# Fitting a helical minibinder to a DUF2019 domain

A surface that mixes exposed hydrocarbon with charged groups poses a double problem: a binder must cover the greasy parts without stranding a charge away from water. The DUF2019 domain-containing protein of Segnochrobactrum spirostomi offered such a site, with leucine, isoleucine and methionine among aspartates and arginines, beside an N-terminal loop.

Target sequence: MKRFHRTARRDVETEAQQRNGGTHMKRVALSRLSDDEIVGRFIDYSIEQEDMILEGRIGKVNRLYDRIEKLIEELRSREGDHRHALLPLLKHANPQVRLKAAWATLSLAPDDALAALKELADAQLYIQALDAGMTLINLERGIFVPK

The starting binder had 70 residues in two helices: MSERTRRKIKKRAERKIDDLLDTAKKVFEAFSPEAKSPEERRELMNDVRREFLKGVREVEEEYEEELEEQ

All structures and binding effects described here were computed, and none was measured. Each mutant carried several changes to the binder and was compared with the parent, the best design up to that point.

## Around target Asp131 and Arg141

Ser32Asn/Arg49Tyr made predicted binding much weaker. In helix 2, Arg49 had laid its aliphatic stem on target Ile53 and Leu130 while forming a salt bridge with Asp131; Ser32 only grazed the target. The mutant had no reliable pose. Tyrosine cannot supply the positive charge, a plausible cause, although the two changes were not separated.

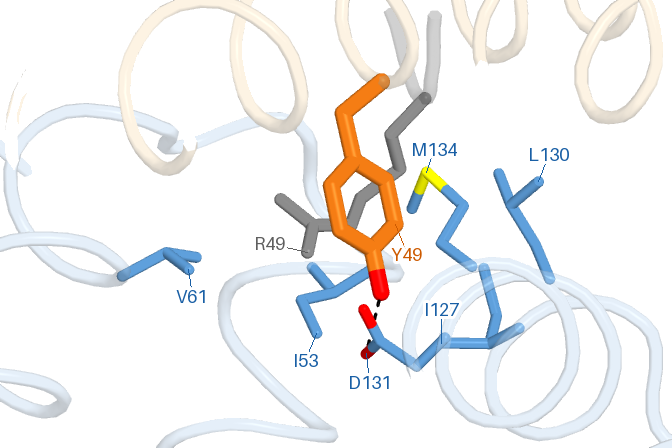
Arg49Tyr near target Ile53, Leu130 and Asp131, with the old side chain gray, the new one orange and target residues blue. Here and below, any dashes link polar atoms that lie close in one sampled model; only those that persist from model to model count as bonds in the text.

With Glu14Asp/Glu29Ala/Glu64Asp, the modelled interaction stayed about the same, and the parent was kept. Ala29 gave up a salt bridge to target Arg141 but preserved the backbone hydrogen bond to it and the packing on Ile137. Asp14 let go of target Phe4, and Asp64 merely brushed Arg3. The salt bridge at position 29 therefore looked dispensable.

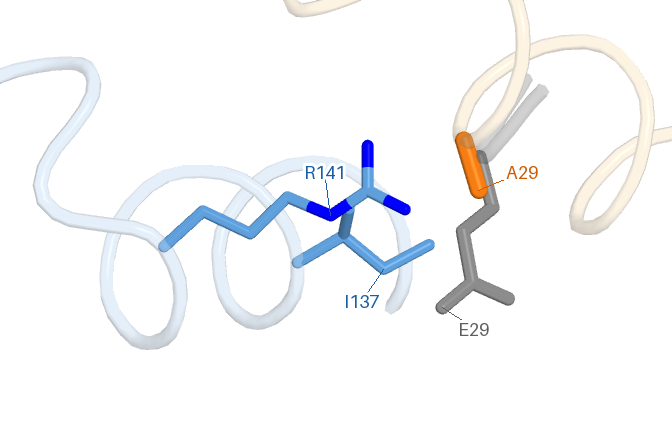
Glu29Ala beside target Ile137 and Arg141.

## Target Phe4 and the polar flank at Asn62

Lys10Ile/Lys25Val/Glu60Leu caused the modelled interface to deteriorate sharply. Of the original residues, only Glu60 had a firm contact, against target Phe4; Lys25 skimmed the surface around Leu130, and Lys10 had no steady partner. Three charges gave way to branched hydrocarbon, and with no trustworthy pose, the damage could not be traced to any one.

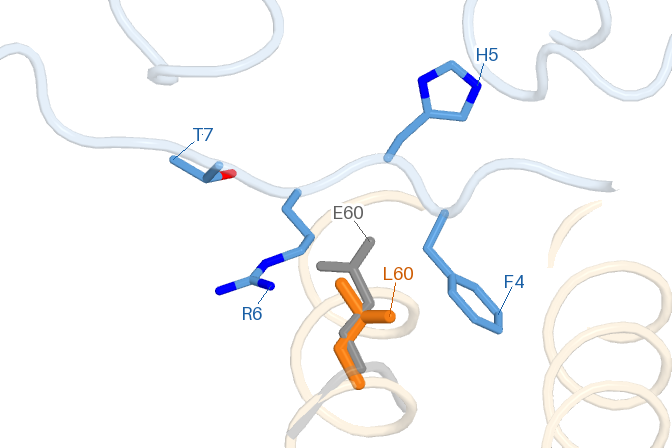
Glu60Leu, overlaid on the parent's pose, near target Phe4 and His5.

For Ile17Trp/Phe28Met/Glu60Leu, predicted binding was far weaker. Ile17 had fitted against target Phe4 and Tyr126, and Phe28 had covered Met134, Ile137 and Asn138. No dependable pose emerged. A bulky indole might have crowded the first spot and a flexible methionine covered the second poorly, but Glu60Leu, shared with the previous mutant, was also a suspect.

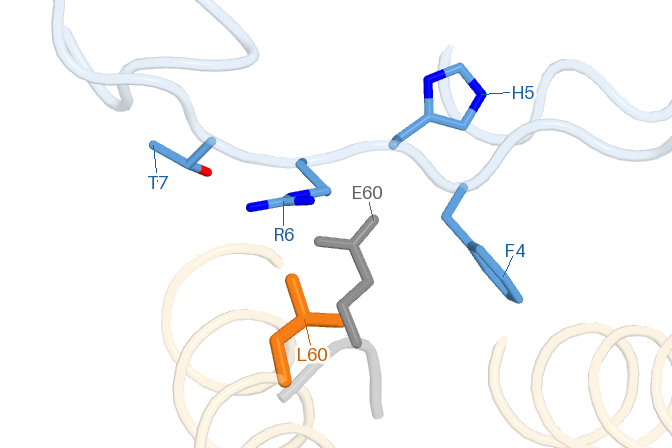
Glu60Leu, placed on the parent's pose, with target Phe4, His5, Arg6 and Thr7.

The modelled interaction became much weaker with Arg42Ala/Asn46Trp. Arg42 had packed on target Tyr65 and paired with Asp66, while Asn46 hydrogen-bonded to Asn62. Alanine held no steady contact, tryptophan settled on target Gly56 and Ile58 instead, and the binder shifted. These polar pairings may have helped fix its position, since they depend on geometry more than greasy contacts do.

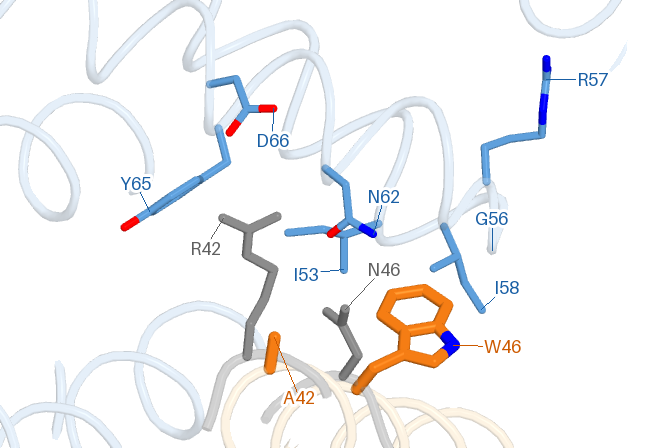
Asn46Trp and Arg42Ala near target Ile58, Asn62, Tyr65 and Asp66.

Lys10Glu/Glu14Arg improved the modelled interface, and this mutant became the parent. Arg14 packed on target Phe4, as the glutamate had, and Glu10 touched it lightly. Binder Tyr63 gained target Arg3, while binder Arg41 lost Ile143. Arginine can lie favorably against an aromatic ring, and the swapped charges sat one helical turn apart, but the contacts did not clearly explain the gain.

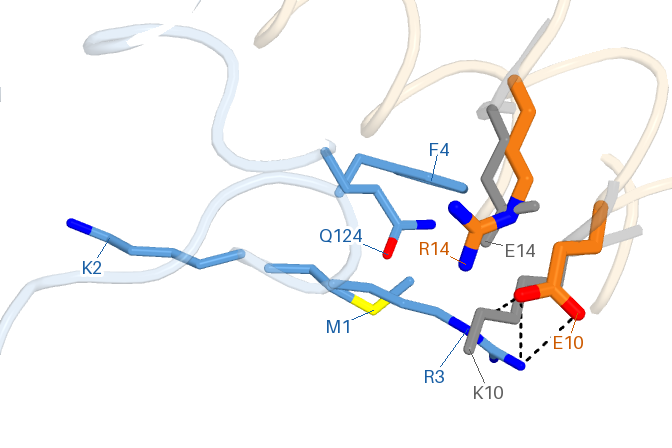
Glu14Arg and Lys10Glu near target Arg3, Phe4 and Gln124.

After Met45Val/Asn46Leu, predicted binding was much weaker. Met45 had rested on target Met134, which the shorter valine might not reach, and leucine could not reproduce the hydrogen bond from Asn46 to target Asn62. These remained inferences, because the mutant could not be placed reliably.

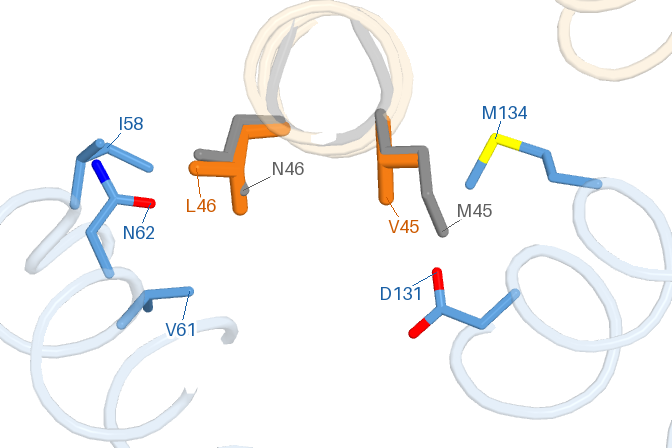
Met45Val and Asn46Leu, overlaid on the parent's pose, near target Asn62 and Met134.

## The hydrophobic centre and the N-terminal loop

Pro33Met/Phe52Val weakened the modelled interaction. Phe52 had spanned target Tyr126 and Leu130, whereas valine reached only Leu130, and binder Leu21 lost its contact with Ala129. Met33 and Arg41 gained packing on target Ile143, but these additions at the edge apparently did not make up for thinner coverage of the centre.

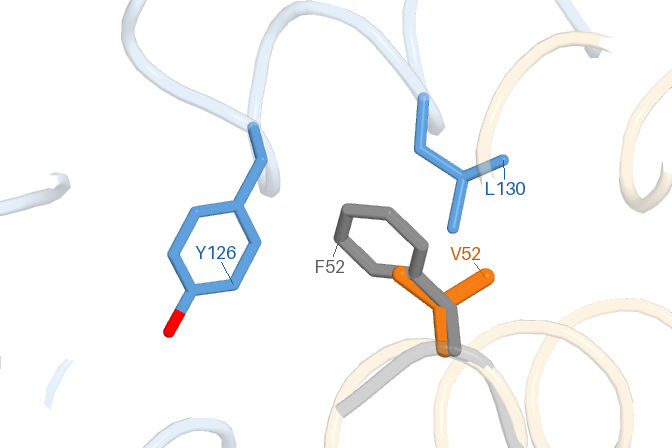
Phe52Val against target Tyr126 and Leu130.

With Ala24Ser/Glu60Arg, the modelled interface deteriorated greatly. Ser24 grazed target Leu130 just as alanine had, but Arg60 lost the contact with Phe4, and so did binder Ala13, Arg14 and Ile17. The target's loop carries Lys2 and Arg3, so removing a nearby acid may have loosened it, a reading that also fitted both Glu60Leu mutants.

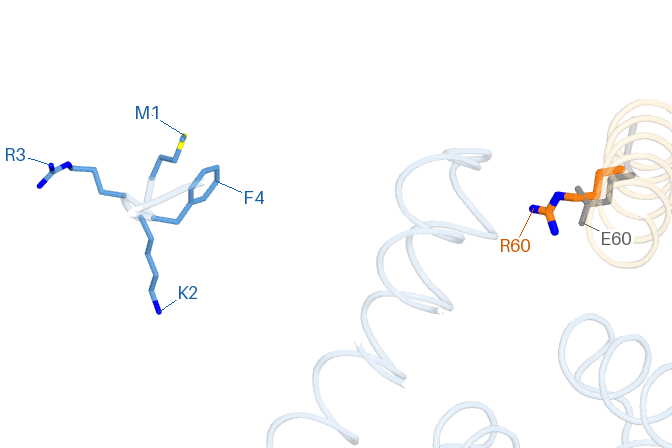
Glu60Arg near target Lys2, Arg3 and Phe4.

Lys25Asn/Met45Phe/Tyr63Asp left predicted binding far weaker. Tyr63 had packed on target Arg3 and Phe4, Met45 on Met134, and Lys25 had made only glancing contacts. No credible pose was found. Aspartate removed an aromatic surface from the loop, and phenylalanine, like valine before it, may have lacked methionine's long, adaptable shape.

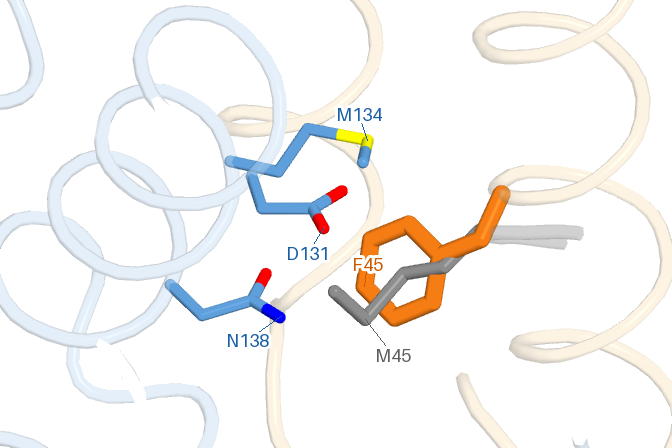
Met45Phe, placed on the parent's pose, near target Asp131, Met134 and Asn138.

Ile9Leu/Ile17Leu/Arg57Phe strengthened the modelled interaction and was carried forward as the parent. Leu17 touched both target Phe4 and Tyr126, where the parent's isoleucine had held only Phe4. Phe57 packed on target His5, replacing an arginine with no steady partner, while position 9 stayed out of contact.

Elsewhere, Arg14 gained packing on target Gln124, Glu60 a hydrogen bond to His5 and Glu29 a backbone hydrogen bond to Arg141, although Tyr63 lost Arg3. A closer fit around the loop was a reasonable explanation, but no single change could take the credit.

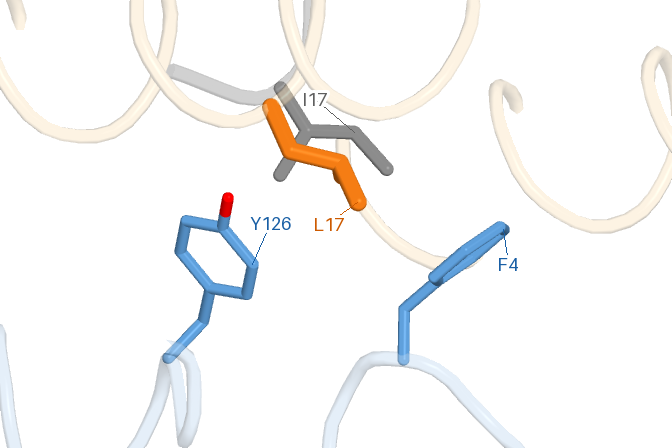
Ile17Leu beside target Phe4 and Tyr126.

Predicted binding was weaker for Ala24Asn/Phe57Tyr. Ala24 now packed on target Leu130, which the polar asparagine only brushed. Tyr57 exchanged packing on His5 for a hydrogen bond to the backbone of target Leu54. Arg14 also lost its hold on Gln124, and Glu60 its packing on His5. The new hydrogen bond seemed a poor trade for these contacts.

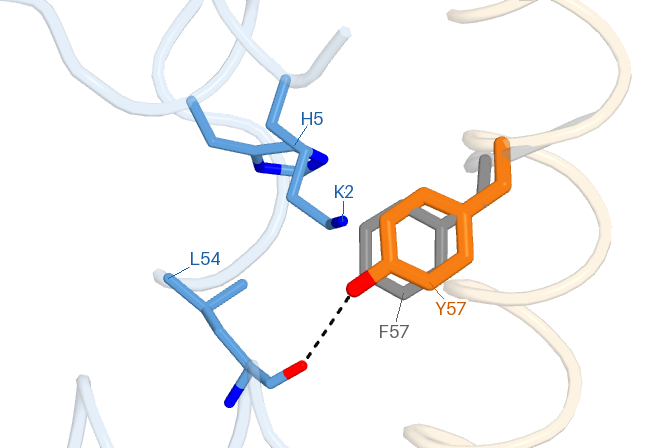
Phe57Tyr near target Lys2, His5 and Leu54.

## Where polar groups border the hydrophobic patch

The modelled interface deteriorated with Arg14Asn/Phe28Tyr/Arg49Gln. Asn14 lost arginine's packing on target Phe4 and its hydrogen bond to Gln124, and Glu60 lost its bond to His5. Gln49 kept the packing on target Ile53 and Leu130 but reduced the Asp131 salt bridge to a hydrogen bond. Tyr28 preserved the ring's contacts and added a hydrogen bond to target Asn138, so the lost arginines were the likelier cause.

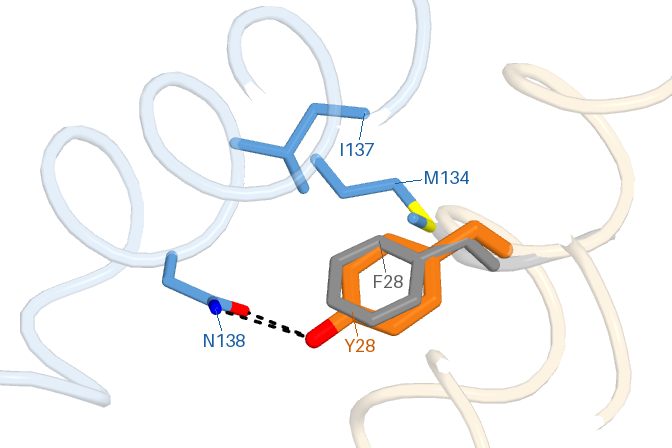
Phe28Tyr against target Met134, Ile137 and Asn138.

Phe28Tyr/Asn46Ile/Arg49Trp made the modelled interaction much weaker. Tyr28 again bonded to target Asn138, but Ile46 could only pack against Asn62. Trp49 lay on target Ile53 and Val61, abandoning Leu130 and Asp131, and binder Val48 also lost Leu130. The target's polar groups were probably left poorly satisfied beside nonpolar side chains.

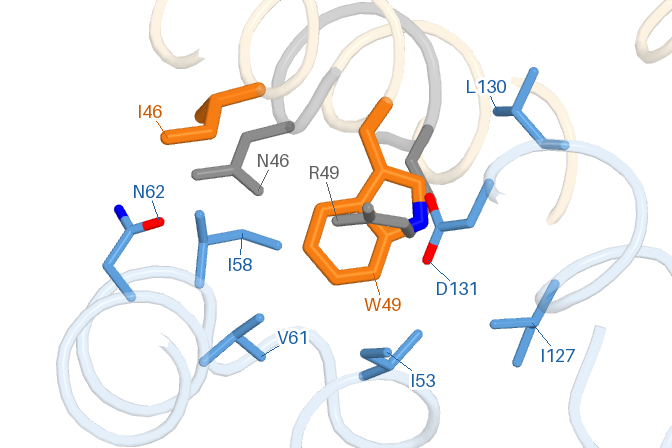
Arg49Trp and Asn46Ile near target Ile53, Val61, Asn62 and Asp131.

Glu29Ala/Pro38Glu left predicted binding essentially unchanged, so the parent stayed. Ala29 lost packing on target Arg141 but again kept the backbone hydrogen bond and the Ile137 contact. Position 38 had no steady partner in either form, and binder Ser32 gained a hydrogen bond to Asn138. A bond made through the backbone can survive the trimming of a side chain.

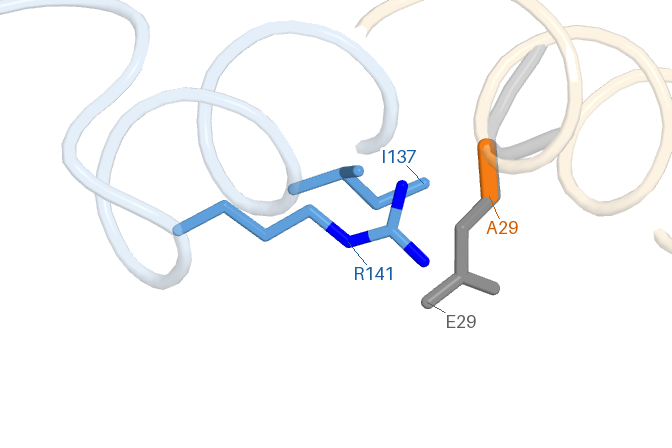
Glu29Ala with target Ile137 and Arg141.

With Ser32Val/Arg49Met, predicted binding became far weaker. Ser32 had only skimmed the target's rim. Methionine resembles the stem of Arg49 but offers target Asp131 neither a charge nor a hydrogen-bond donor, so hydrophobic reach alone may have been insufficient. The pose was too uncertain to check this, and valine, a poor helix former, could have contributed.

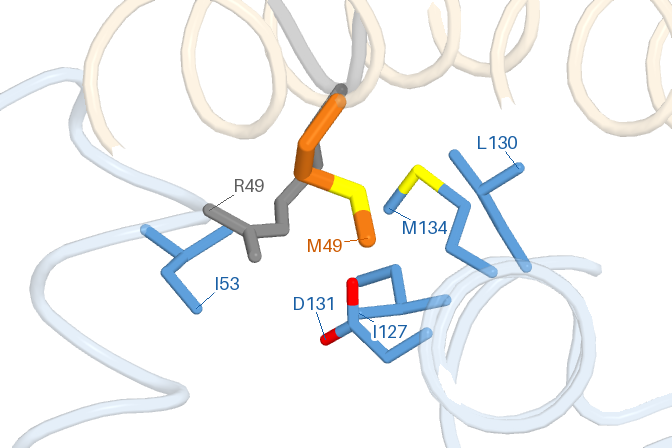
Arg49Met, overlaid on the parent's pose, near target Ile53, Leu130 and Asp131.

Arg14Asn/Phe28Leu/Arg42Thr brought a steep deterioration of the modelled interface. Arg14 had engaged target Phe4 and Gln124, Phe28 the patch around Met134, and Arg42 both Tyr65 and Asp66. Shortening all three may have loosened widely separated anchors at once, and no convincing pose remained.

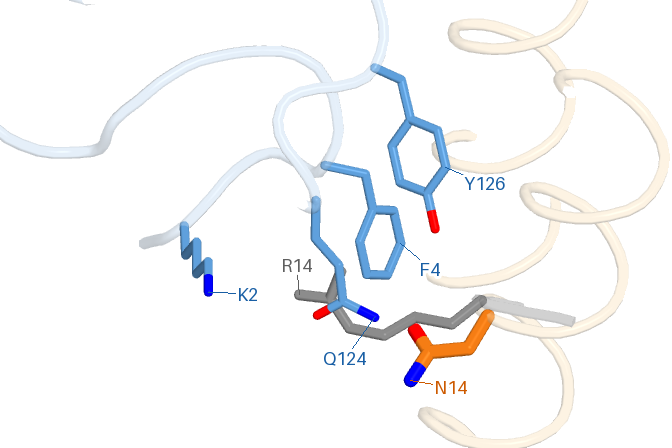
Arg14Asn, placed on the parent's pose, near target Phe4, Gln124 and Tyr126.

For Asp18Trp/Leu21Trp/Glu29Trp, the modelled interaction was much weaker. Asp18 had hydrogen-bonded to target Tyr126, Leu21 had nestled against Tyr126, Ala129 and Leu130, and Glu29 had lain on Ile137 and Arg141. The mutant had no reliable pose, possibly because large indoles overfilled a face of helix 1 that already lay close to the target.

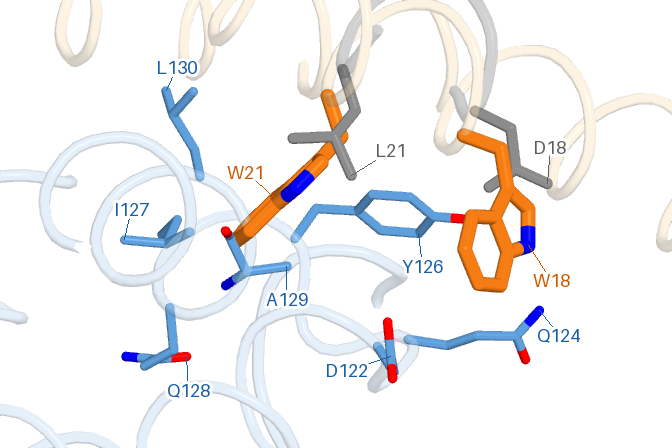
Leu21Trp and Asp18Trp, overlaid on the parent's pose, near target Tyr126, Ala129 and Leu130.

## The interface as a whole

The best design combined Lys10Glu/Glu14Arg with Ile9Leu/Ile17Leu/Arg57Phe. Its interface was modelled with confidence, and its predicted binding was stronger than that of the starting binder.

Final sequence: MSERTRRKLEKRARRKLDDLLDTAKKVFEAFSPEAKSPEERRELMNDVRREFLKGVFEVEEEYEEELEEQ

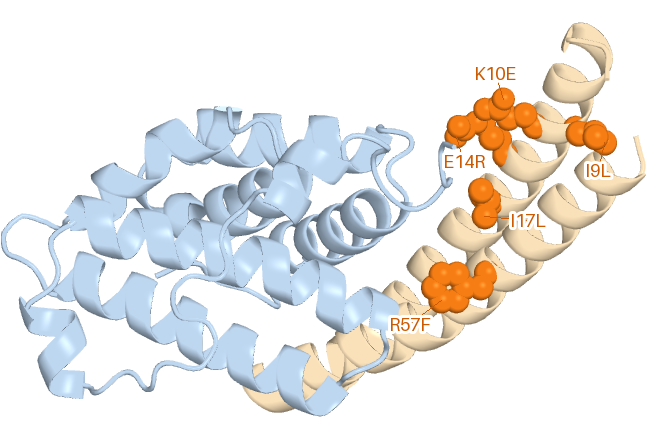
The final complex, with the target pale blue, the binder pale orange and side chains that differ from the start as orange spheres.

Because changes were always tested in groups, the preferences at single positions remained inferences. The predictions favored well-fitted hydrophobic cover of target Tyr126, Leu130, Met134 and Ile137, supplied by binder Leu21, Ala24, Phe28, Met45, Val48 and Phe52. Around it they favored matched polar partners: Arg49 for target Asp131, Arg42 for Asp66 and Asn46 for Asn62.

At the target's loop, the favored arrangement had binder Arg14, Leu17 and Tyr63 against Phe4, with Phe57 on His5 and an acidic Glu60 touching both. Position 29 tolerated alanine. The predictions argued against replacing the polar partners with nonpolar groups, removing the acid at position 60, shrinking the central aromatic residues or crowding helix 1 with tryptophan.